Interviewer: What surface of the target does the binder cover?

Designer: A largely hydrophobic patch on phosphoribosylglycinamide formyltransferase 1 from Actinomycetota, formed by strands, helices and neighbouring loops. The 66-residue minibinder lays its third and fourth helices across it. All structures and binding outcomes here are predicted, not measured.

Interviewer: The target sequence is: MRIAVLASGSGTILQAMIEASIPIQLVVTDRQCTAETIATHNNITLIRVERNSYGKDFDRDTYTCEVRDALIDHKIDLIAMAGFGTILNKPIYDDFSNRILNTHPSLLPSFPGWHAVEEALEYGVK

The starting binder is: QIPTGAEWLEDILKKRGLSIEEFEKRSKKKASRRFIESVKAIFENFKNPEDREIFQKIIEVVLDAQ

Predicted structure:
């Protein structure tokens, strides 16, 4: 099983997974953050997929495809979403069906595109 | 012999003094239901015992972080 961790912040879950001797092949970040330092200190491959925009002009579909392609290139079997700050949409869920674990049982992002409206209604998000 | 995803998750929770029902009560109900369904689906997708052992360690880390 080849595991990737997606993180944007402190990397608390990433650190706990490392301490439990869980094999992690890839860390993907969307920004400079402490999770990057944790990855490099533990000799885990790090890929930062930076956003070009944090505004309404953000091309989420293209961004999601870049993240997805990195995961495919590293032959990832399971994605652990561990505090990833960018909402991902349909392209990654299509290619990683039943292979994405949200490690924080909080509410999903409210509206990541058209698909998020249906998911928000299912989850009962506000 | 080979458990379902529901039986597998119930056993993990039982070692922590929980049932699936109690886990749902202790967390935001809709988020916990999604987590449970995702865990079951992933378990059924990865049938290799070695992969399931790794997946169990991940679930235990996530539960202990709650």
């Amino acid at each position: 099983m080849r595991i990737a961790v997606l993180a944007s912040g402190s990397g608390t879950i990433l650190q706990a997974m490392i301490e439990a001797s869980i094999p992690i092949q890839l860390v993907v970040t969307d920004r400079q953050c402490t999770a990057e330092t944790i990855a490099t200190h533990n000799n885990i491959t790090l890929i930062r997929v930076e956003r070009n925009s944090y505004g309404k002009d953000f091309d989420r579909d293209t961004y999601t495809c870049e993240v997805r392609d990195a995961l495919i290139d590293h032959k990832i079997d399971l994605i652990a979403m561990a505090g990833f700050g960018t909402i991902l949409n349909k392209p990654i869920y299509d290619d990683f069906s039943n292979r994405i674990l949200n490690t924080h049982p909080s509410l999903l992002p409210s509206f990541p595109g058209w698909h998020a409206v249906e998911e928000a209604l299912e989850y009962g998000v506000k | 012999q080979i458990p379902t995803g529901a039986e597998w998750l119930e056993d993990i929770l039982k070692k922590r003094g929980l049932s699936i029902e109690e886990f749902e009560k202790r967390s935001k109900k809709k988020a916990s239901r999604r987590f449970i369904e995702s865990v079951k689906a992933i378990f059924e997708n990865f049938k290799n015992p070695e992969d399931r052992e790794i997946f169990q360690k991940i679930i235990e880390v996530v539960l202990d972080a709650q």

Each mutant is compared with the best design so far, the template. Do K30E, R34K, S38L and V61T make the binder less effective?

Designer: Yes, it is predicted to be less effective. Binder Ser38 hydrogen-bonds to the backbone of target Ile100; leucine cannot, and rests against target Leu101 instead. Binder Thr61 still meets target Ala16 and Met17, but brings a hydroxyl to a greasy spot. Either could cost something, whereas positions 30 and 34 make no lasting contact.

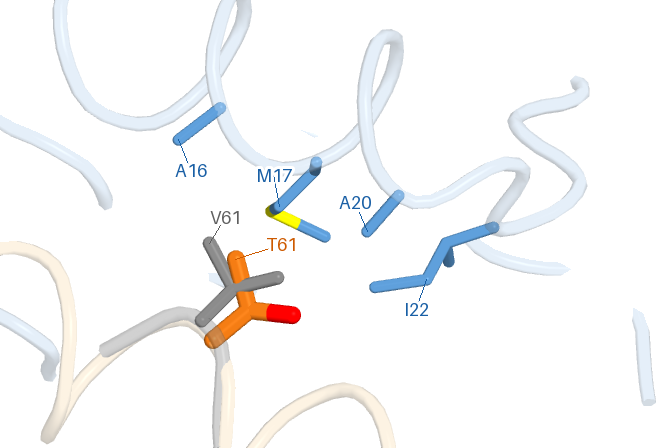
V61T near target Ala16, Met17, Ala20 and Ile22, with the old side chain gray, the new one orange and target residues blue. Only one of the repeated predictions is pictured each time, with dashes for its possible hydrogen bonds; some don't hold up in repeat predictions, and the text doesn't count them.

Interviewer: What is the net effect of R34M, F35L, F46Y and K57P?

Designer: A large predicted loss. Binder Phe46 lies against target Met1, Asp77, Leu78 and Arg99; tyrosine hydrogen-bonds to the Asp77 backbone but leaves Leu78. Binder Pro57 nearly loses target Ile22, and proline may distort the fourth helix. The binder shifts, and new contacts from its Met34 apparently cannot compensate.

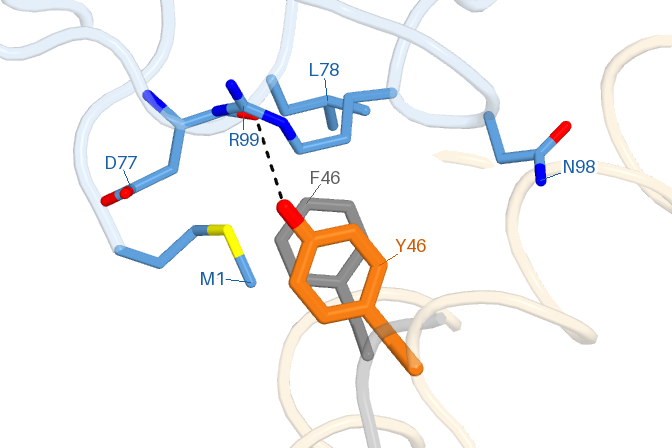
F46Y beside target Met1, Asp77, Leu78 and Arg99.

Interviewer: Which binds more tightly, the R34Q, S38F mutant or the template?

Designer: The template, by prediction. Binder Phe38 gives up the hydrogen bond to target Ile100 and finds no steady partner, while binder Gln34 only grazes target Pro109. As with leucine, I suspect a hydrophobic side chain at 38 leaves the target backbone unsatisfied.

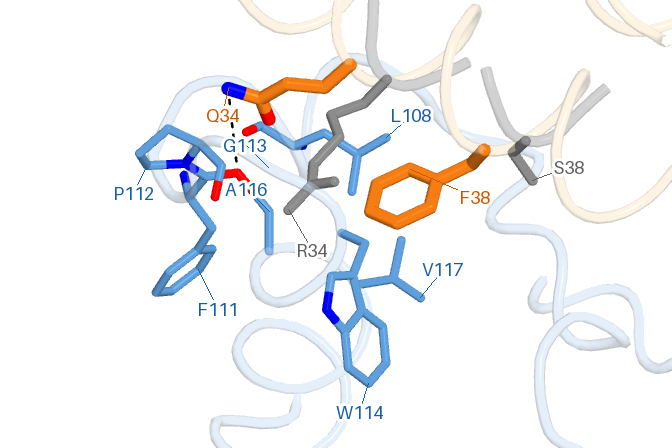
S38F and R34Q with target Leu108, Phe111, Pro112 and Trp114.

Interviewer: How do F46H and K57L affect the bound state?

Designer: The model has it destabilised. Binder His46, smaller and more polar than phenylalanine, keeps target Met1 and Arg99 but loses Asp77 and Leu78. Binder Leu57 meets target Ile22 as lysine does. The binder also moves, breaking its Ser38 hydrogen bond.

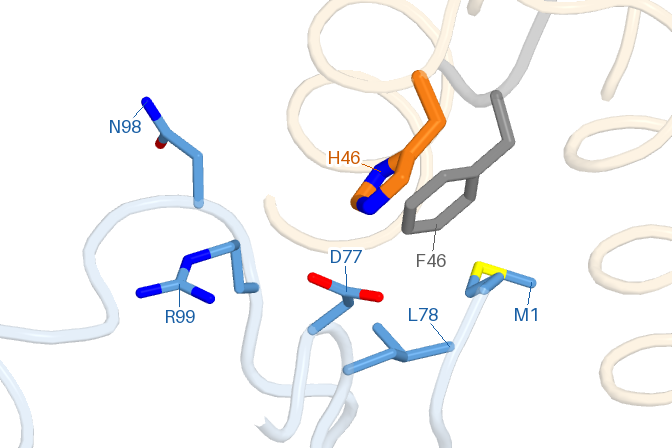
F46H beside target Met1, Asp77, Leu78 and Arg99.

Interviewer: Do F35W and S38Q make the binder less effective?

Designer: No, the prediction is more effective, and this mutant becomes the template. Binder Gln38 keeps the hydrogen bond to target Ile100, adds one to the Asn102 backbone and lies against Leu101. Binder Trp35 trades phenylalanine's Leu101 contact for target Asn102 and Leu107, also bonding to the Asn102 backbone. Both side chains combine packing with hydrogen bonding, which plausibly suits an exposed strand, though I cannot divide the credit.

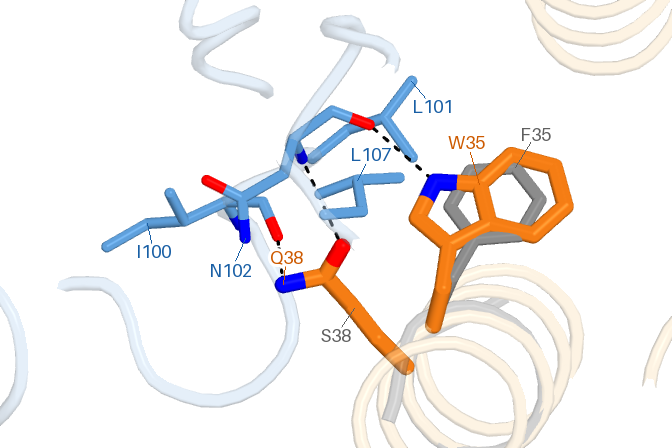
F35W and S38Q with target Ile100, Leu101, Asn102 and Leu107, the old binder overlaid on the new pose.

Interviewer: What is the net effect of K29R and V39W?

Designer: A predicted loss. Binder position 29 stays clear of the target. Trp39 presses on target Leu101, which valine only brushes, but binder Trp35 loses its hydrogen bond and Ile42 leaves target Leu78. The added bulk may displace useful neighbours.

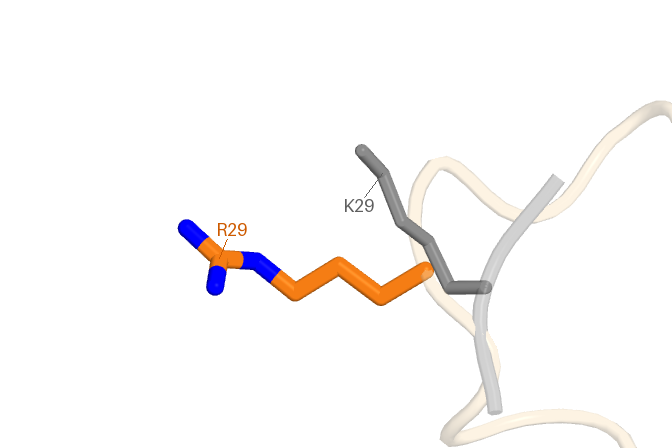
K29R, with the old binder overlaid on the new pose and no target residue close enough to draw.

Interviewer: Which binds more tightly, the template or a mutant with D11R, K14A, F43A and E44D?

Designer: The mutant is predicted to, so it becomes the template. None of these positions holds a contact with the target, before or after. Elsewhere, binder Phe55 gains target Leu101 and Val61 regains target Met17, but the contacts do not explain how the substitutions help.

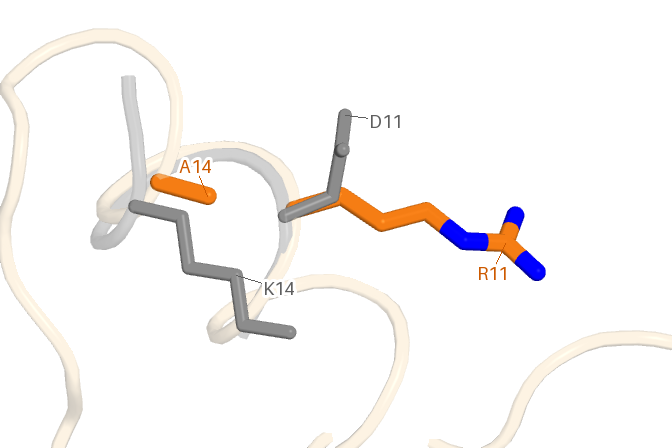
D11R and K14A, with no target residue close enough to draw.

Interviewer: What do S32L, D51E, F55W and V62M do to the bound state?

Designer: They strongly destabilise it in the model. Binder Glu51 loses aspartate's hydrogen bond to the target Met1 backbone. Trp55 only skims target Met1 and Leu78, where phenylalanine sits against Leu78 and Leu101. Met62 reaches target Ala80 and Leu101 but leaves Pro105, and Leu32 loses serine's faint contacts. Every replacement is larger and the binder shifts, which suggests crowding.

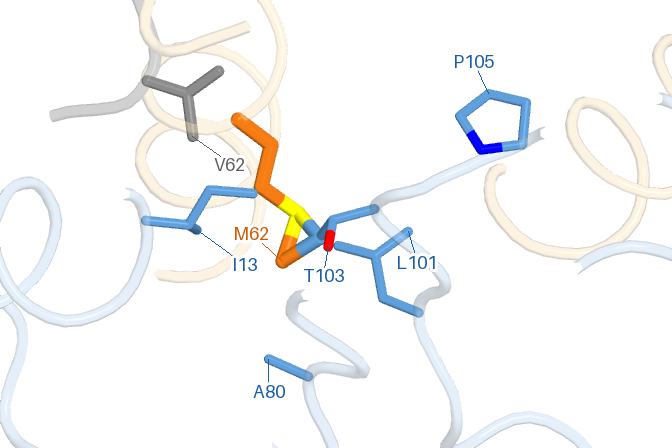
V62M among target Ala80, Leu101, Thr103 and Pro105.

Interviewer: Do R34S, V39A, N45T and F46Q make the binder less effective?

Designer: Yes, less effective, the prediction says. Binder Gln46 keeps just a trace of contact with target Met1, vacating the ring's niche, and Thr45 withdraws from target Asn98. Ser34 exchanges arginine's hydrogen bond to target Ser110 for contact with Trp114, and Ala39 no longer reaches target Leu101. These smaller side chains probably leave the surface poorly covered.

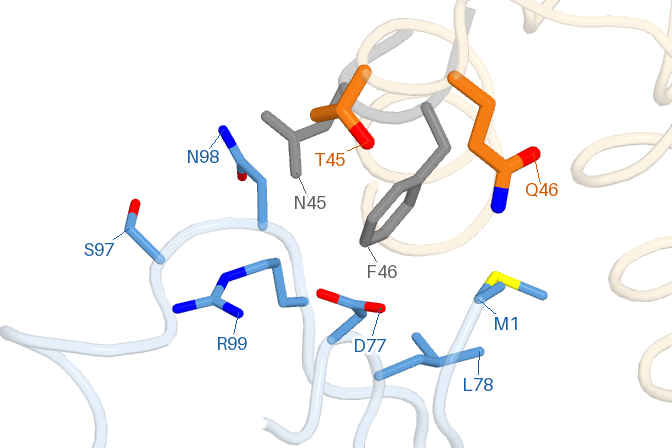
F46Q and N45T near target Met1, Asp77, Leu78, Asn98 and Arg99.

Interviewer: What is the net effect of F23Y and S27H?

Designer: A predicted gain, and both carry forward into the template. Binder Tyr23 newly brushes target Pro105, while position 27 stays out of contact. Binder Ala31 settles against target Ser106, although Trp35 stops packing against target Asn102. Such small changes give no firm explanation.

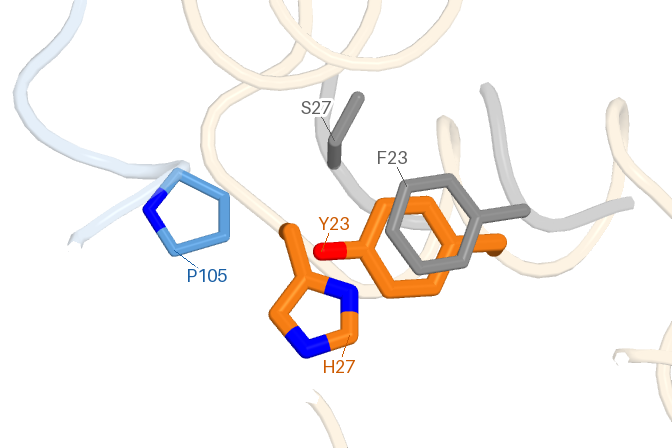
F23Y and S27H with target Pro105.

Interviewer: Which binds more tightly, the template or the mutant with Q38E, I42L, F46L and I59K?

Designer: The template, by a wide predicted margin. The mutant has no reliably modelled placement, so I can only reason from chemistry. Binder Glu38 lacks the amide that lets glutamine donate hydrogen bonds, and Lys59 puts a charge where isoleucine meets target Leu101. The leucines at 42 and 46 reshape the residues covering target Leu78.

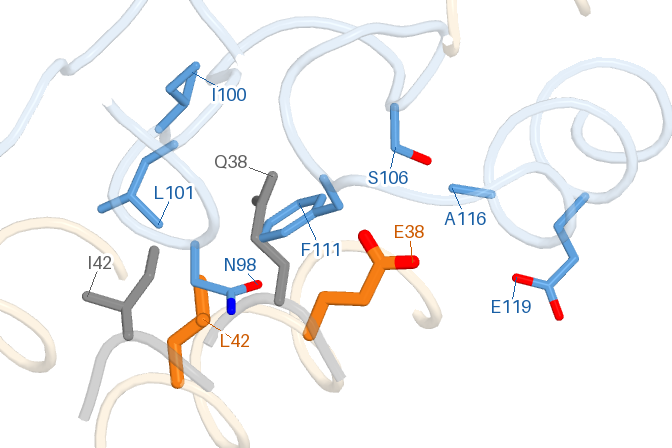
I42L and Q38E with target Asn98, Ile100 and Leu101.

Interviewer: How do Q38N, F46Y, D51Q and V61A affect the bound state?

Designer: It is predicted to be greatly destabilised. Binder Asn38 keeps the backbone hydrogen bonds but leaves target Leu101. Gln51 loses the bond to target Met1, and Ala61 retreats from target Ala16 and Met17. Tyr46 retains phenylalanine's partners and bonds to the target Asp77 backbone, so the damage may lie with the others.

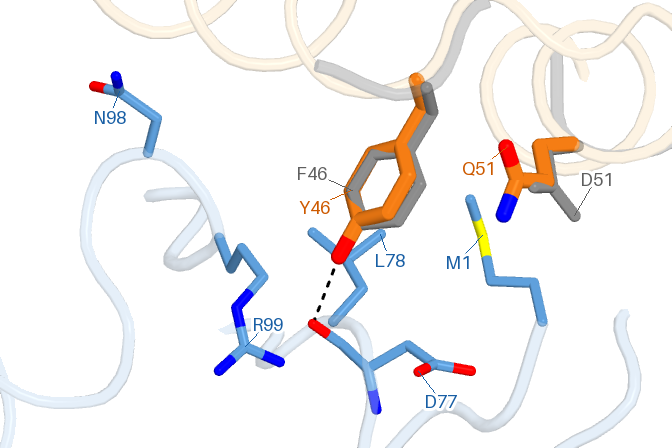
F46Y and D51Q near target Met1, Asp77, Leu78 and Arg99.

Interviewer: Do I54F and I59Y make the binder less effective?

Designer: Yes, far less, by prediction. Binder Phe54 adds target Ile3 to isoleucine's partners, Met1 and Pro23, but Tyr59 loses target Leu101. Binder Ile42 also leaves target Leu78. The rings may be too bulky for the fourth helix to seat properly.

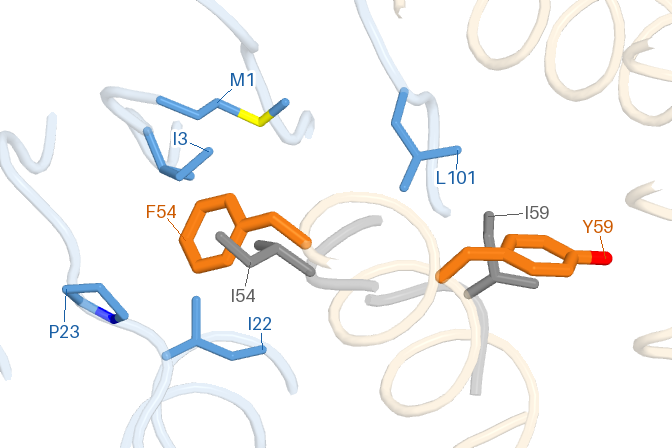
I54F and I59Y with target Met1, Ile3, Pro23 and Leu101.

Interviewer: What is the net effect of V39Q and I54T?

Designer: A heavy predicted loss. Binder Thr54, smaller and more polar, keeps target Met1 but loses Pro23. Gln39 moves onto target Leu101, while its neighbour Gln38 loses that contact and its bond to target Ile100. As with tryptophan, a longer residue at 39 may disturb the nearby hydrogen bonds.

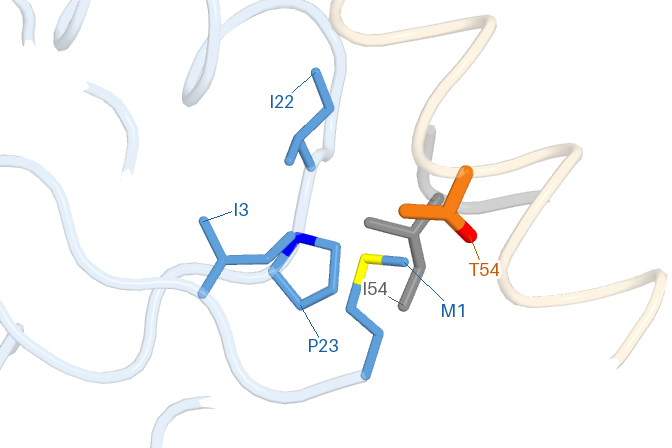
I54T beside target Met1, Ile3, Ile22 and Pro23.

Interviewer: Which binds more tightly, the template or a mutant with Y23Q, F46R, I58L and I59V?

Designer: The template is expected to, by far. Binder Arg46 forms a salt bridge with target Asp77, but sits near the positive Arg99 and gives up the ring's packing. Leu58 trades target Ile3 and Met17 for Leu101, which the shorter Val59 loses, and Gln23 no longer brushes target Pro105. The binder shifts, suggesting that hydrophobic shape matters here as well as greasiness.

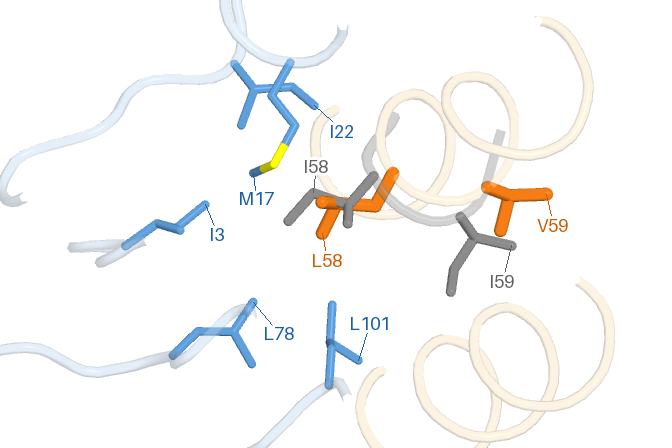
I58L and I59V with target Ile3, Met17, Ile22 and Leu101.

Interviewer: How do A31V, S32N, I54F and V61A affect the bound state?

Designer: The model shows it severely destabilised. Binder Val31 loses alanine's contacts with target Ser106 and Leu108, and Asn32 remains peripheral. Phe54 and Ala61 keep their partners, yet binder Gln38 loses its backbone hydrogen bonds. Perhaps the changes in size tilt the helices away from that strand.

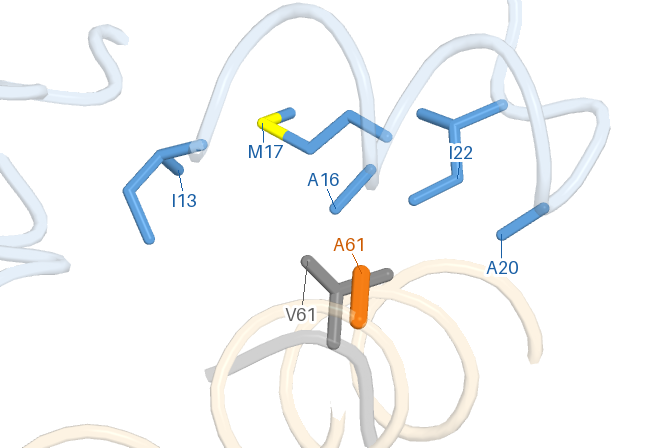
V61A near target Ile13, Ala16, Met17 and Ala20.

Interviewer: Which design comes out best overall?

Designer: The template carrying D11R, K14A, F23Y, S27H, F35W, S38Q, F43A and E44D. It is predicted to bind far better than the start, with a confidently modelled interface.

Its sequence is: QIPTGAEWLERILAKRGLSIEEYEKRHKKKASRRWIEQVKAIADNFKNPEDREIFQKIIEVVLDAQ

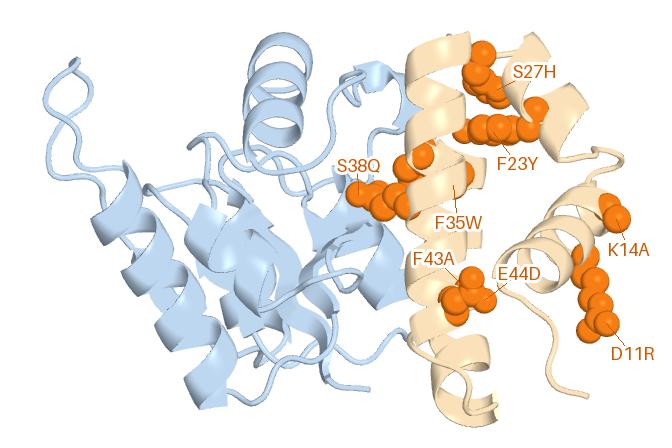
The final complex, with the target pale blue, the binder pale orange and side chains that differ from the start as orange spheres.

Interviewer: So what does this target want from a binder?

Designer: The predictions favor side chains that both pack and hydrogen-bond along target Ile100 to Asn102, as binder Trp35 and Gln38 do. They also favor a snug hydrophobic face: binder Ile42, Phe55 and Ile59 over target Leu78 and Leu101, Phe46 between target Met1 and Arg99, and Ile54, Ile58 and Val61 across target Met1, Ile3, Ala16, Met17, Ile22 and Pro23. At the edges, binder Asp51 holds the target Met1 backbone, Val62 covers target Thr103 and Pro105, and a small Ala31 fits against target Ser106 and Leu108.

They argue against purely hydrophobic residues at binder position 38, extra bulk at 39, polar or charged replacements at 46, proline in the fourth helix, and resizing that helix's hydrophobic residues. Since every mutant combines substitutions, these preferences are inferences from groups of changes.